The target is a carrier domain-containing protein from Frankiaceae, possibly just one domain of it. The binder, a nanobody, sits on a site made of helices and their neighbouring loops.

Target sequence: MAHPWTADRLLDFLVERTVLAAEDRPDHLAVTFAEVGMDSLAYLHLQTVAFDTFGIELPAEPPDDYTLAEILTAINTAAVNTAAINTAASQNAVA

Starting nanobody: DVQLVESGGGLVQPGGSLRLSCAASGRTSSFQVMGWFRQAPGKEREFIGAITVDFGFTYYALSEKGRFTISRDNSKNTLYLQMNSLRPEDTAVYYCAAMTVNDDGEIIEVYWGQGTLVTVSS

Here is the predicted structure of the unmutated complex.
């Protein structure tokens, strides 16, 4: 049963995989890689993990303002596989 | 409220190309991400790729091997999927989705289009 990832789950995962140092763990994901001490080698590792674990290709050349929130968004977007409409008003392909 | 309407599907020969469009209307300013998914007969819906609304970051499922390109026209609130080198295995209903996310990147809401059929057959 697949569930969307939370911010804490992503952070736990990144620390577990040594992409993010435990002492650099942020309180929220709207932070850049530089703000959490991740360099280009850490990003390459993250790309490999995203490929192997989630089956997605992250951008090869992320801009300086790319954040951990963007990573969580990518993971959760790729995992959206339900047909359910999550707001009652979103009806409409007929229009 | 939000409506997504896909168009551009149809019958195409193997090796051919096709461009899908998804027109968004209604409360479109709240979307953070738009993406493409597909569902082949007898299979679960699968992710193709997505683009972020603010910065235009794209990310793709690996199964596409660079054959598909996502782009978005902000002025028309329209998402595109360019598909090249099409194969019979690409036959599916293609769905547009739009998503709102919180500041941490957790998805809050997902809105789906009705889908457009692409058939790749000789």
């Amino acid at each position: 049963m697949a569930h969307p990832w939370t911010a804490d789950r992503l952070l736990d995962f990144l620390v577990e995989r040594t992409v993010l140092a435990a002492e650099d763990r942020p309180d929220h994901l709207a932070v850049t890689f530089a703000e959490v001490g991740m360099d280009s080698l850490a990003y390459l590792h993250l790309q490999t993990v995203a490929f192997d674990t989630f089956g997605i290709e992250l951008p090869a050349e992320p801009p300086d303002d790319y954040t951990l929130a963007e990573i969580l968004t990518a993971i959760n977007t790729a995992a959206v596989n339900t047909a359910a409409i999550n707001t009652a008003a979103s009806q409409n392909a007929v229009a | 409220d939000v409506q997504l309407v896909e168009s551009g599907g149809g019958l195409v020969q193997p090796g051919g190309s096709l461009r899908l469009s998804c027109a968004a209307s209604g409360r479109t300013s709240s979307f953070q991400v738009m993406g493409w998914f597909r569902q082949a007969p007898g299979k679960e819906r699968e992710f193709i790729g997505a683009i972020t609304v603010d910065f235009g970051f794209t990310y793709y499922a690996l199964s596409e091997k660079g054959r598909f390109t996502i782009s978005r026209d902000n002025s028309k609130n329209t998402l595109y999927l360019q598909m090249n080198s099409l194969r019979p295995e690409d036959t599916a209903v293609y769905y547009c989705a739009a998503m709102t996310v919180n500041d941490d990147g957790e998805i809050i809401e997902v809105y789906w289009g009705q889908g457009t059929l692409v058939t790749v057959s000789s």

Numbering runs sequentially along each chain, without an antibody scheme. Initially, the binder's framework covers target Phe51, Gly55 to Glu57, Thr77, Ala78 and Val80. CDR2 meets target Pro63, Tyr66, Glu70 and Ala74, while CDR3 reaches from target Ala7 and Leu29 across to Val80.

Each round makes two swaps in the binder and compares the variant with the reference, the best design so far. All structures and outcomes are a model's predictions, not laboratory measurements.

## Round 1

What happens with E106S and E109K in CDR3?

Result: The variant ranks worse. Glu106 lay against target Thr6 and hydrogen-bonded to the target's Ala7 backbone; serine does neither. The pose shifts, and binder Asp104 loses its contacts too. Position 109 has no lasting contact either way, so the shorter side chain at 106 is the likelier cause.

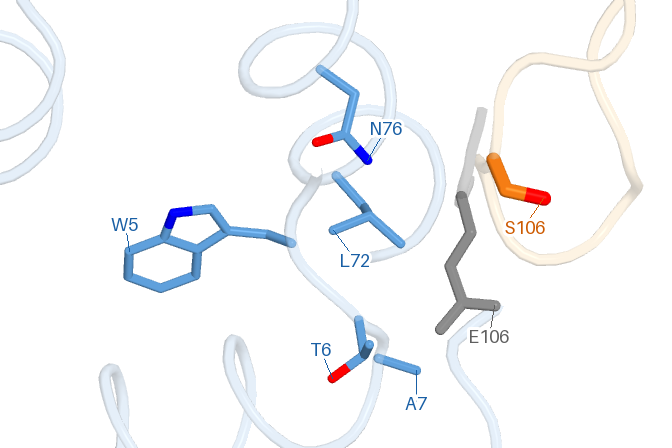
E106S near target Thr6, Ala7 and Leu72, with the old side chain gray, the new one orange and target residues blue. Here and below, any dashes link polar atoms that lie close in one sampled model; some don't hold up in repeat predictions, and the text doesn't count them.

## Round 2

How do F57W in CDR2 and V110Y in CDR3 fare?

Result: The ranking is about the same. Tryptophan keeps target Tyr66 and Glu70 but lets go of Pro63, while tyrosine takes over valine's contact with target Val80. Both spots seem to have room for a large ring.

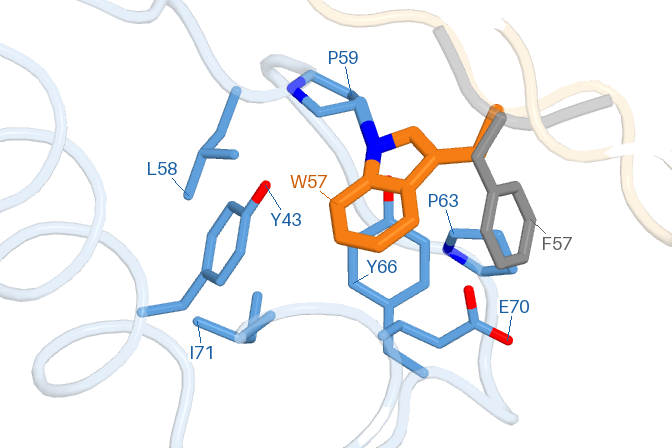
F57W among target Pro63, Tyr66 and Glu70.

## Round 3

What do M99I and D104Y do in CDR3?

Result: The variant ranks about level. Isoleucine still meets target Thr77. Tyrosine gives up aspartate's hydrogen bond to the target's Leu29 backbone but rests against target Ala7, His28 and Leu29, which may compensate.

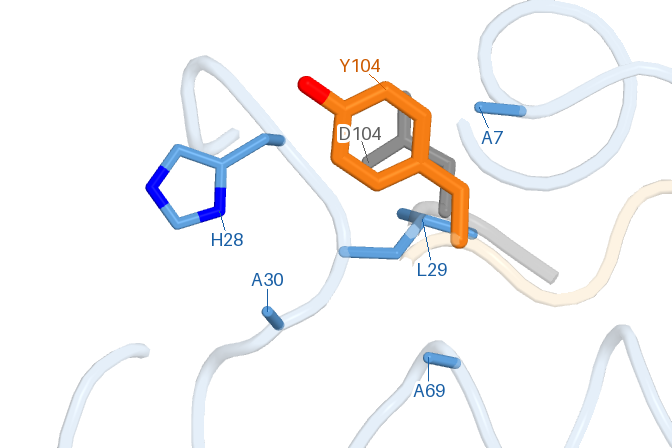
D104Y beside target Ala7, His28 and Leu29.

## Round 4

What follows from T58Y in CDR2 together with V110T?

Result: Predicted binding hardly changes. Position 58 only grazes the target with either side chain. Threonine, close to valine in shape, preserves the contact with target Val80.

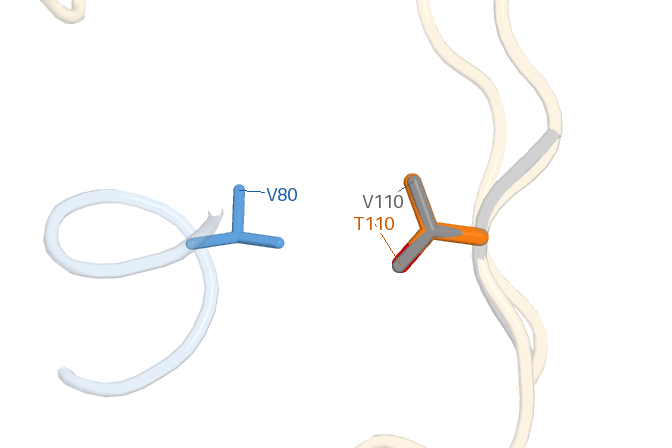
V110T beside target Val80, with the old binder laid onto the new pose.

## Round 5

How does the model judge D103M and V110R in CDR3?

Result: It finds binding far less likely and offers no reliable pose. Asp103 only brushed target Ala30 and Ala69, whereas Val110 lay on target Val80. A charge beside that nonpolar residue may be costly, though neither swap is tested alone.

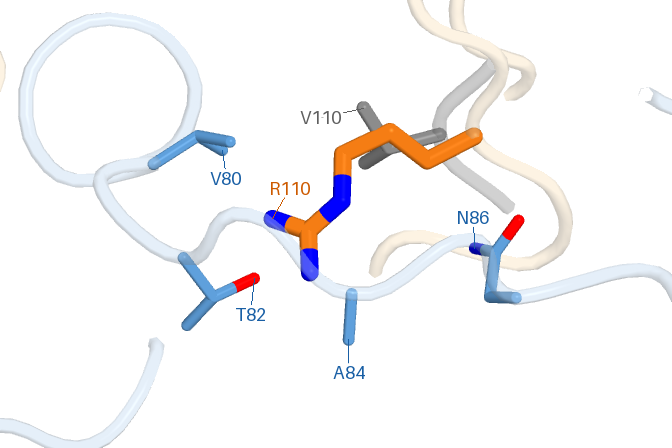
V110R near target Val80 and Thr82, with the variant laid onto the reference pose.

## Round 6

What about E109T and Y111H, late in CDR3?

Result: The ranking holds roughly steady. Neither position keeps a stable contact before or after, which probably explains the tolerance.

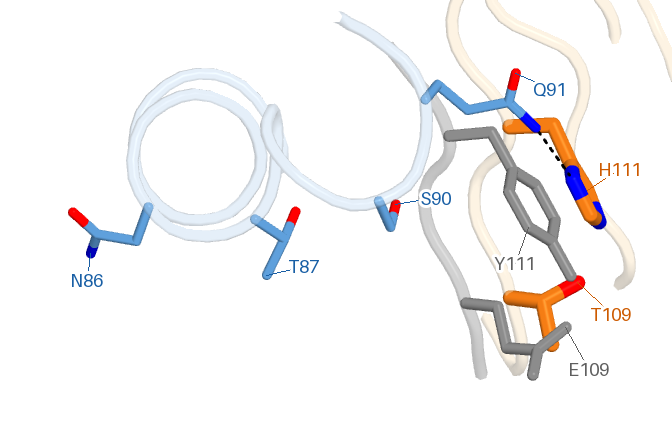
E109T and Y111H with target Asn86, Thr87, Ser90 and Gln91.

## Round 7

What if D104V and E106F replace two acids in CDR3?

Result: The variant is predicted to bind more weakly. These nonpolar side chains cannot accept hydrogen bonds, and the links to the target backbone at Leu29 and Ala7 disappear. In the shifted pose, phenylalanine finds target Pro4, apparently too little in exchange.

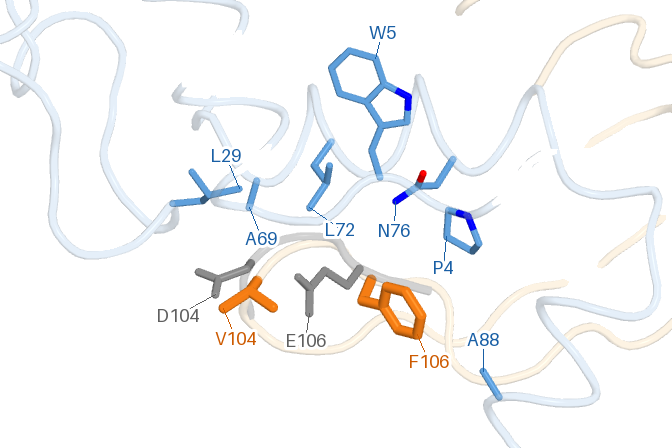
D104V and E106F near target Pro4, Leu29 and Leu72.

## Round 8

How does D104Y fare when paired with V110I?

Result: This pair ranks worse. Isoleucine keeps target Val80, but tyrosine trades target Ala7 and Leu29 for His28, and binder Glu106 loses its hydrogen bond as well. That wider loss may explain the difference from round 3.

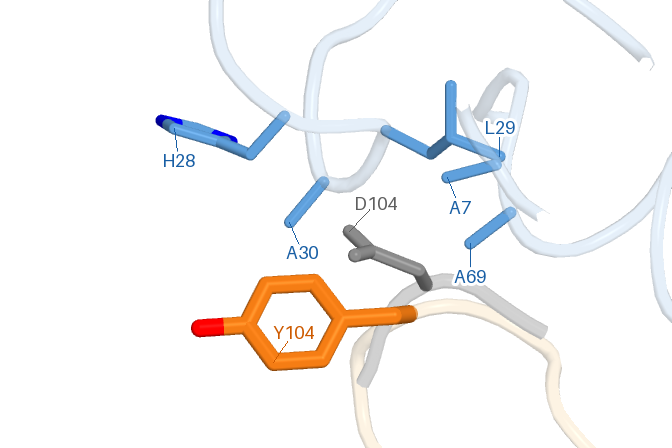
D104Y with target Ala7, His28 and Leu29.

## Round 9

Where do G105Y and V110H leave the design?

Result: It ranks far worse, with no dependable pose. The backbone of Gly105 hydrogen-bonded to target Thr73, and a bulky ring may not fit so close to that helix. Histidine, replacing the valine on target Val80, could also contribute.

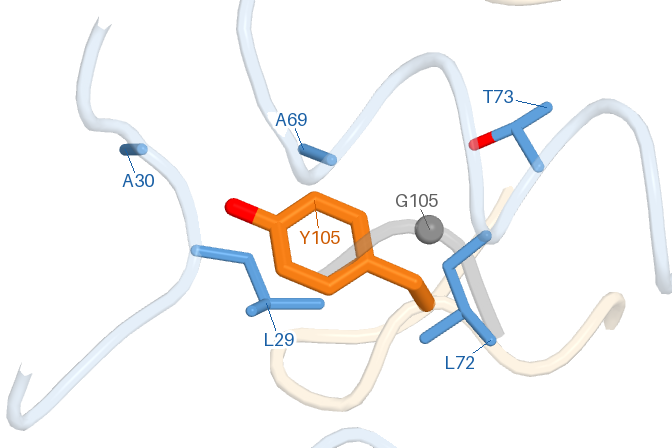
G105Y near target Leu29, Leu72 and Thr73.

## Round 10

What is the effect of D103Y and E106L?

Result: The model finds binding about as likely as before. Leucine loses the hydrogen bond to target Ala7, but tyrosine settles against target His28 and Ala30, and binder Tyr59 gains a hydrogen bond to target Thr77. These gains may offset the loss.

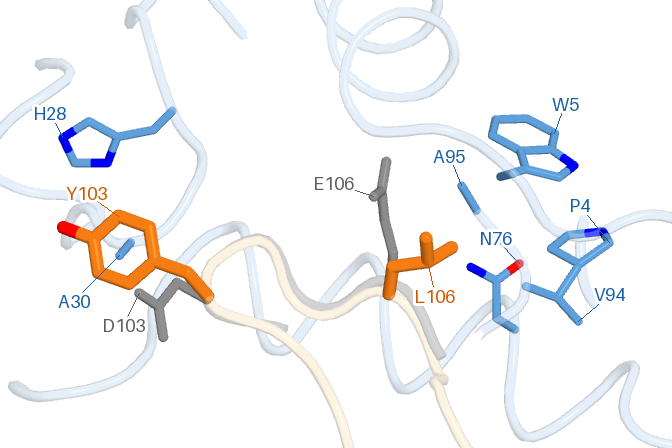
D103Y and E106L near target Pro4, Trp5, His28 and Ala30.

## Round 11

How do F57E and E109L compare with the reference?

Result: Predicted binding is far weaker, and the model cannot place the binder with confidence. Phe57 lay against target Pro63, Tyr66 and Glu70, so glutamate would remove a ring and bring like charges together. That seems the likelier cause, since Glu109 had no regular partner.

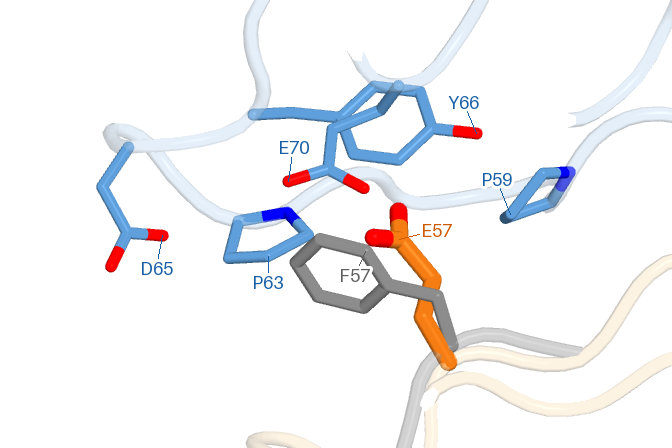
F57E near target Pro63, Tyr66 and Glu70, with the variant laid onto the reference pose.

## Round 12

What comes of F57P with E106D?

Result: The design ranks worse. Proline retains target Pro63 and Tyr66, but the shorter acid at 106 misses the target's Ala7 backbone. The pose shifts and binder Asp104 loses packing, suggesting that reach matters at 106 even when charge is kept.

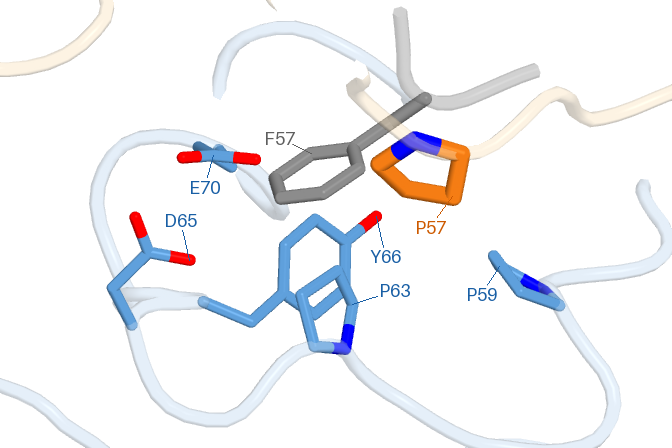
F57P among target Pro59, Pro63 and Tyr66.

## Round 13

What happens with F55R in CDR2 and D103E in CDR3?

Result: The variant ranks far better and becomes the reference, carrying both swaps forward. Phe55 only skimmed target Asp65 and Glu70; arginine forms salt bridges with both and hydrogen-bonds to the Asp65 backbone. Position 103 remains marginal, so charge pairing probably drives the gain, although the swaps are not separated.

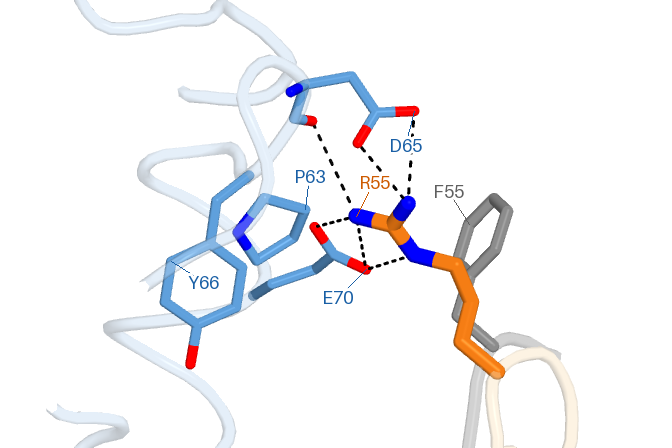
F55R beside target Asp65 and Glu70.

## Round 14

How do Y59A in CDR2 and G105H fare?

Result: The model expects far weaker binding. Alanine loses tyrosine's hydrogen bond to target Tyr66 and most of its contact with Ala74. Histidine reaches target Leu29, Ala69 and Leu72, but the pose shifts and binder Asp104 loses its hydrogen bond. Either swap could be responsible.

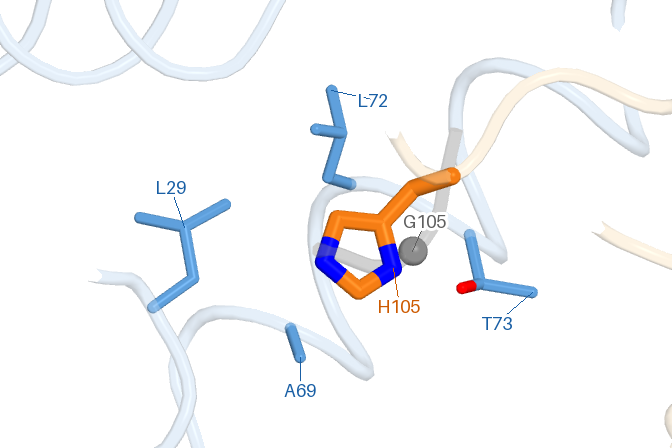
G105H among target Leu29, Ala69, Leu72 and Thr73.

## Round 15

And what if G105H comes with E106N?

Result: This also ranks far worse. Histidine meets target Ala69 and Leu72 in a shifted pose, while asparagine loses glutamate's hold on target Thr6 and Ala7. Added bulk at 105 may displace the loop.

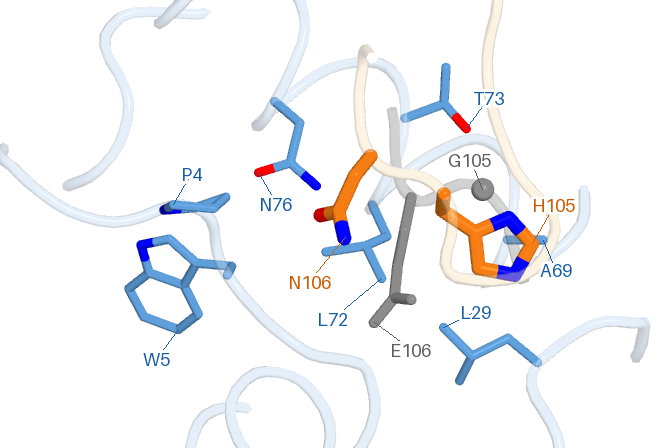
G105H and E106N near target Trp5, Ala69, Leu72 and Asn76.

## Round 16

What do M99I and I108T do in CDR3?

Result: The variant is predicted to bind more tightly, and both swaps enter the reference. Ile99 touches target Thr77 and Val80 more lightly than methionine did, and Thr108 drops a faint contact with target Ile85. Binder Gly105 moves its hydrogen bond from target Thr73 to Asn76. These contacts do not readily explain the gain.

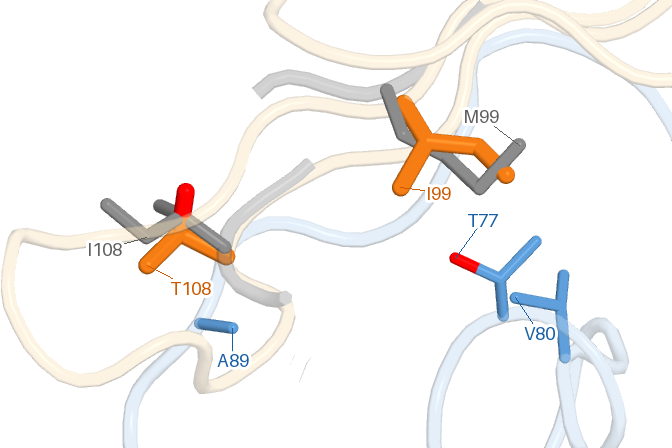
M99I and I108T with target Thr77, Val80 and Ala89.

## Round 17

What follows from reverting with I99M and adding D104Y?

Result: Binding becomes far less likely, by the model. Methionine regains target Thr77 and Val80, but tyrosine only grazes target Ala7 and Leu29 and lacks aspartate's hydrogen bond. Unlike in round 3, it has no firm packing to compensate, though the reversion may also cost something.

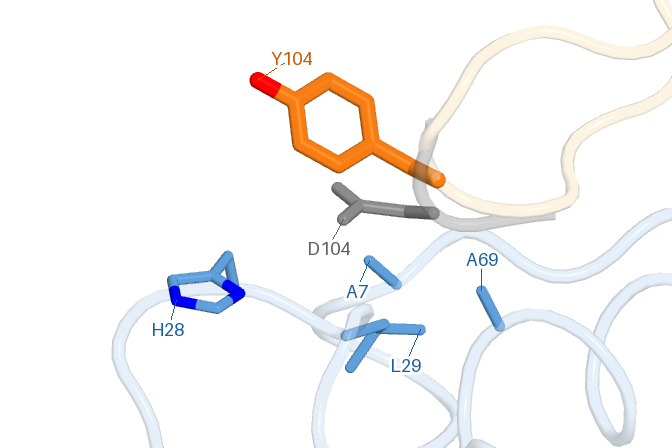
D104Y near target Ala7, Leu29 and Ala69.

## Round 18

How does the model rank F57V with I107N in CDR3?

Result: It ranks the pair far worse. Valine still meets target Pro63 and Tyr66, but asparagine abandons isoleucine's contacts with target Asn76, Val80 and Ile85, and the pose shifts. Losing that largely nonpolar packing is a plausible cause.

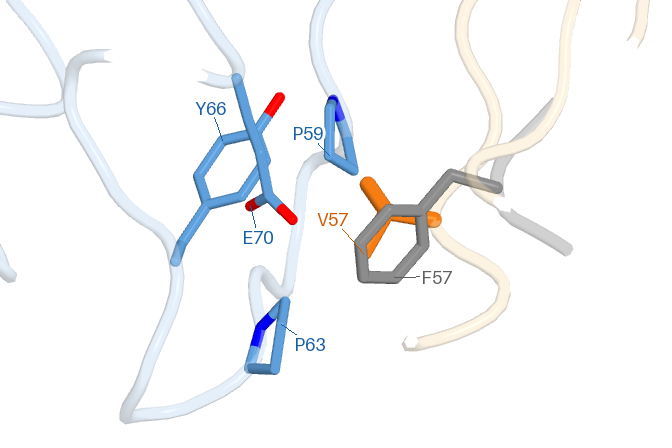
F57V among target Pro59, Pro63 and Tyr66.

## What this target wants

The best design comes from round 16. It carries F55R, M99I, D103E and I108T and ranks far better than the start.

Final nanobody: DVQLVESGGGLVQPGGSLRLSCAASGRTSSFQVMGWFRQAPGKEREFIGAITVDRGFTYYALSEKGRFTISRDNSKNTLYLQMNSLRPEDTAVYYCAAITVNEDGEITEVYWGQGTLVTVSS

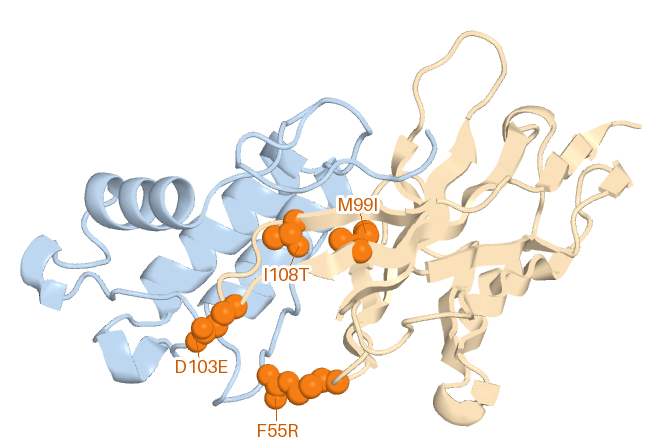
The final complex, with the target pale blue, the binder pale orange and side chains that differ from the start as orange spheres.

In CDR2, the predictions favor arginine at 55 facing target Asp65 and Glu70, an aromatic ring at 57 against target Tyr66, and tyrosine at 59. In CDR3, they favor Asp104 and Glu106 bonding to the target backbone, glycine between them, and nonpolar Ile107. Binder Val110 joins framework Phe37 and Trp112 around target Val80, while framework Phe47, Leu62 and Lys65 cover the target loop at Ile56 and Glu57; no round varies these framework residues.

Because the swaps come in pairs, what to avoid is an inference. The predictions argue against bulk at 105, an acid at 57, alanine at 59, asparagine at 107, and arginine or histidine at 110. Replacing the acid at 104 or 106 at best breaks even, and only where new contacts appear.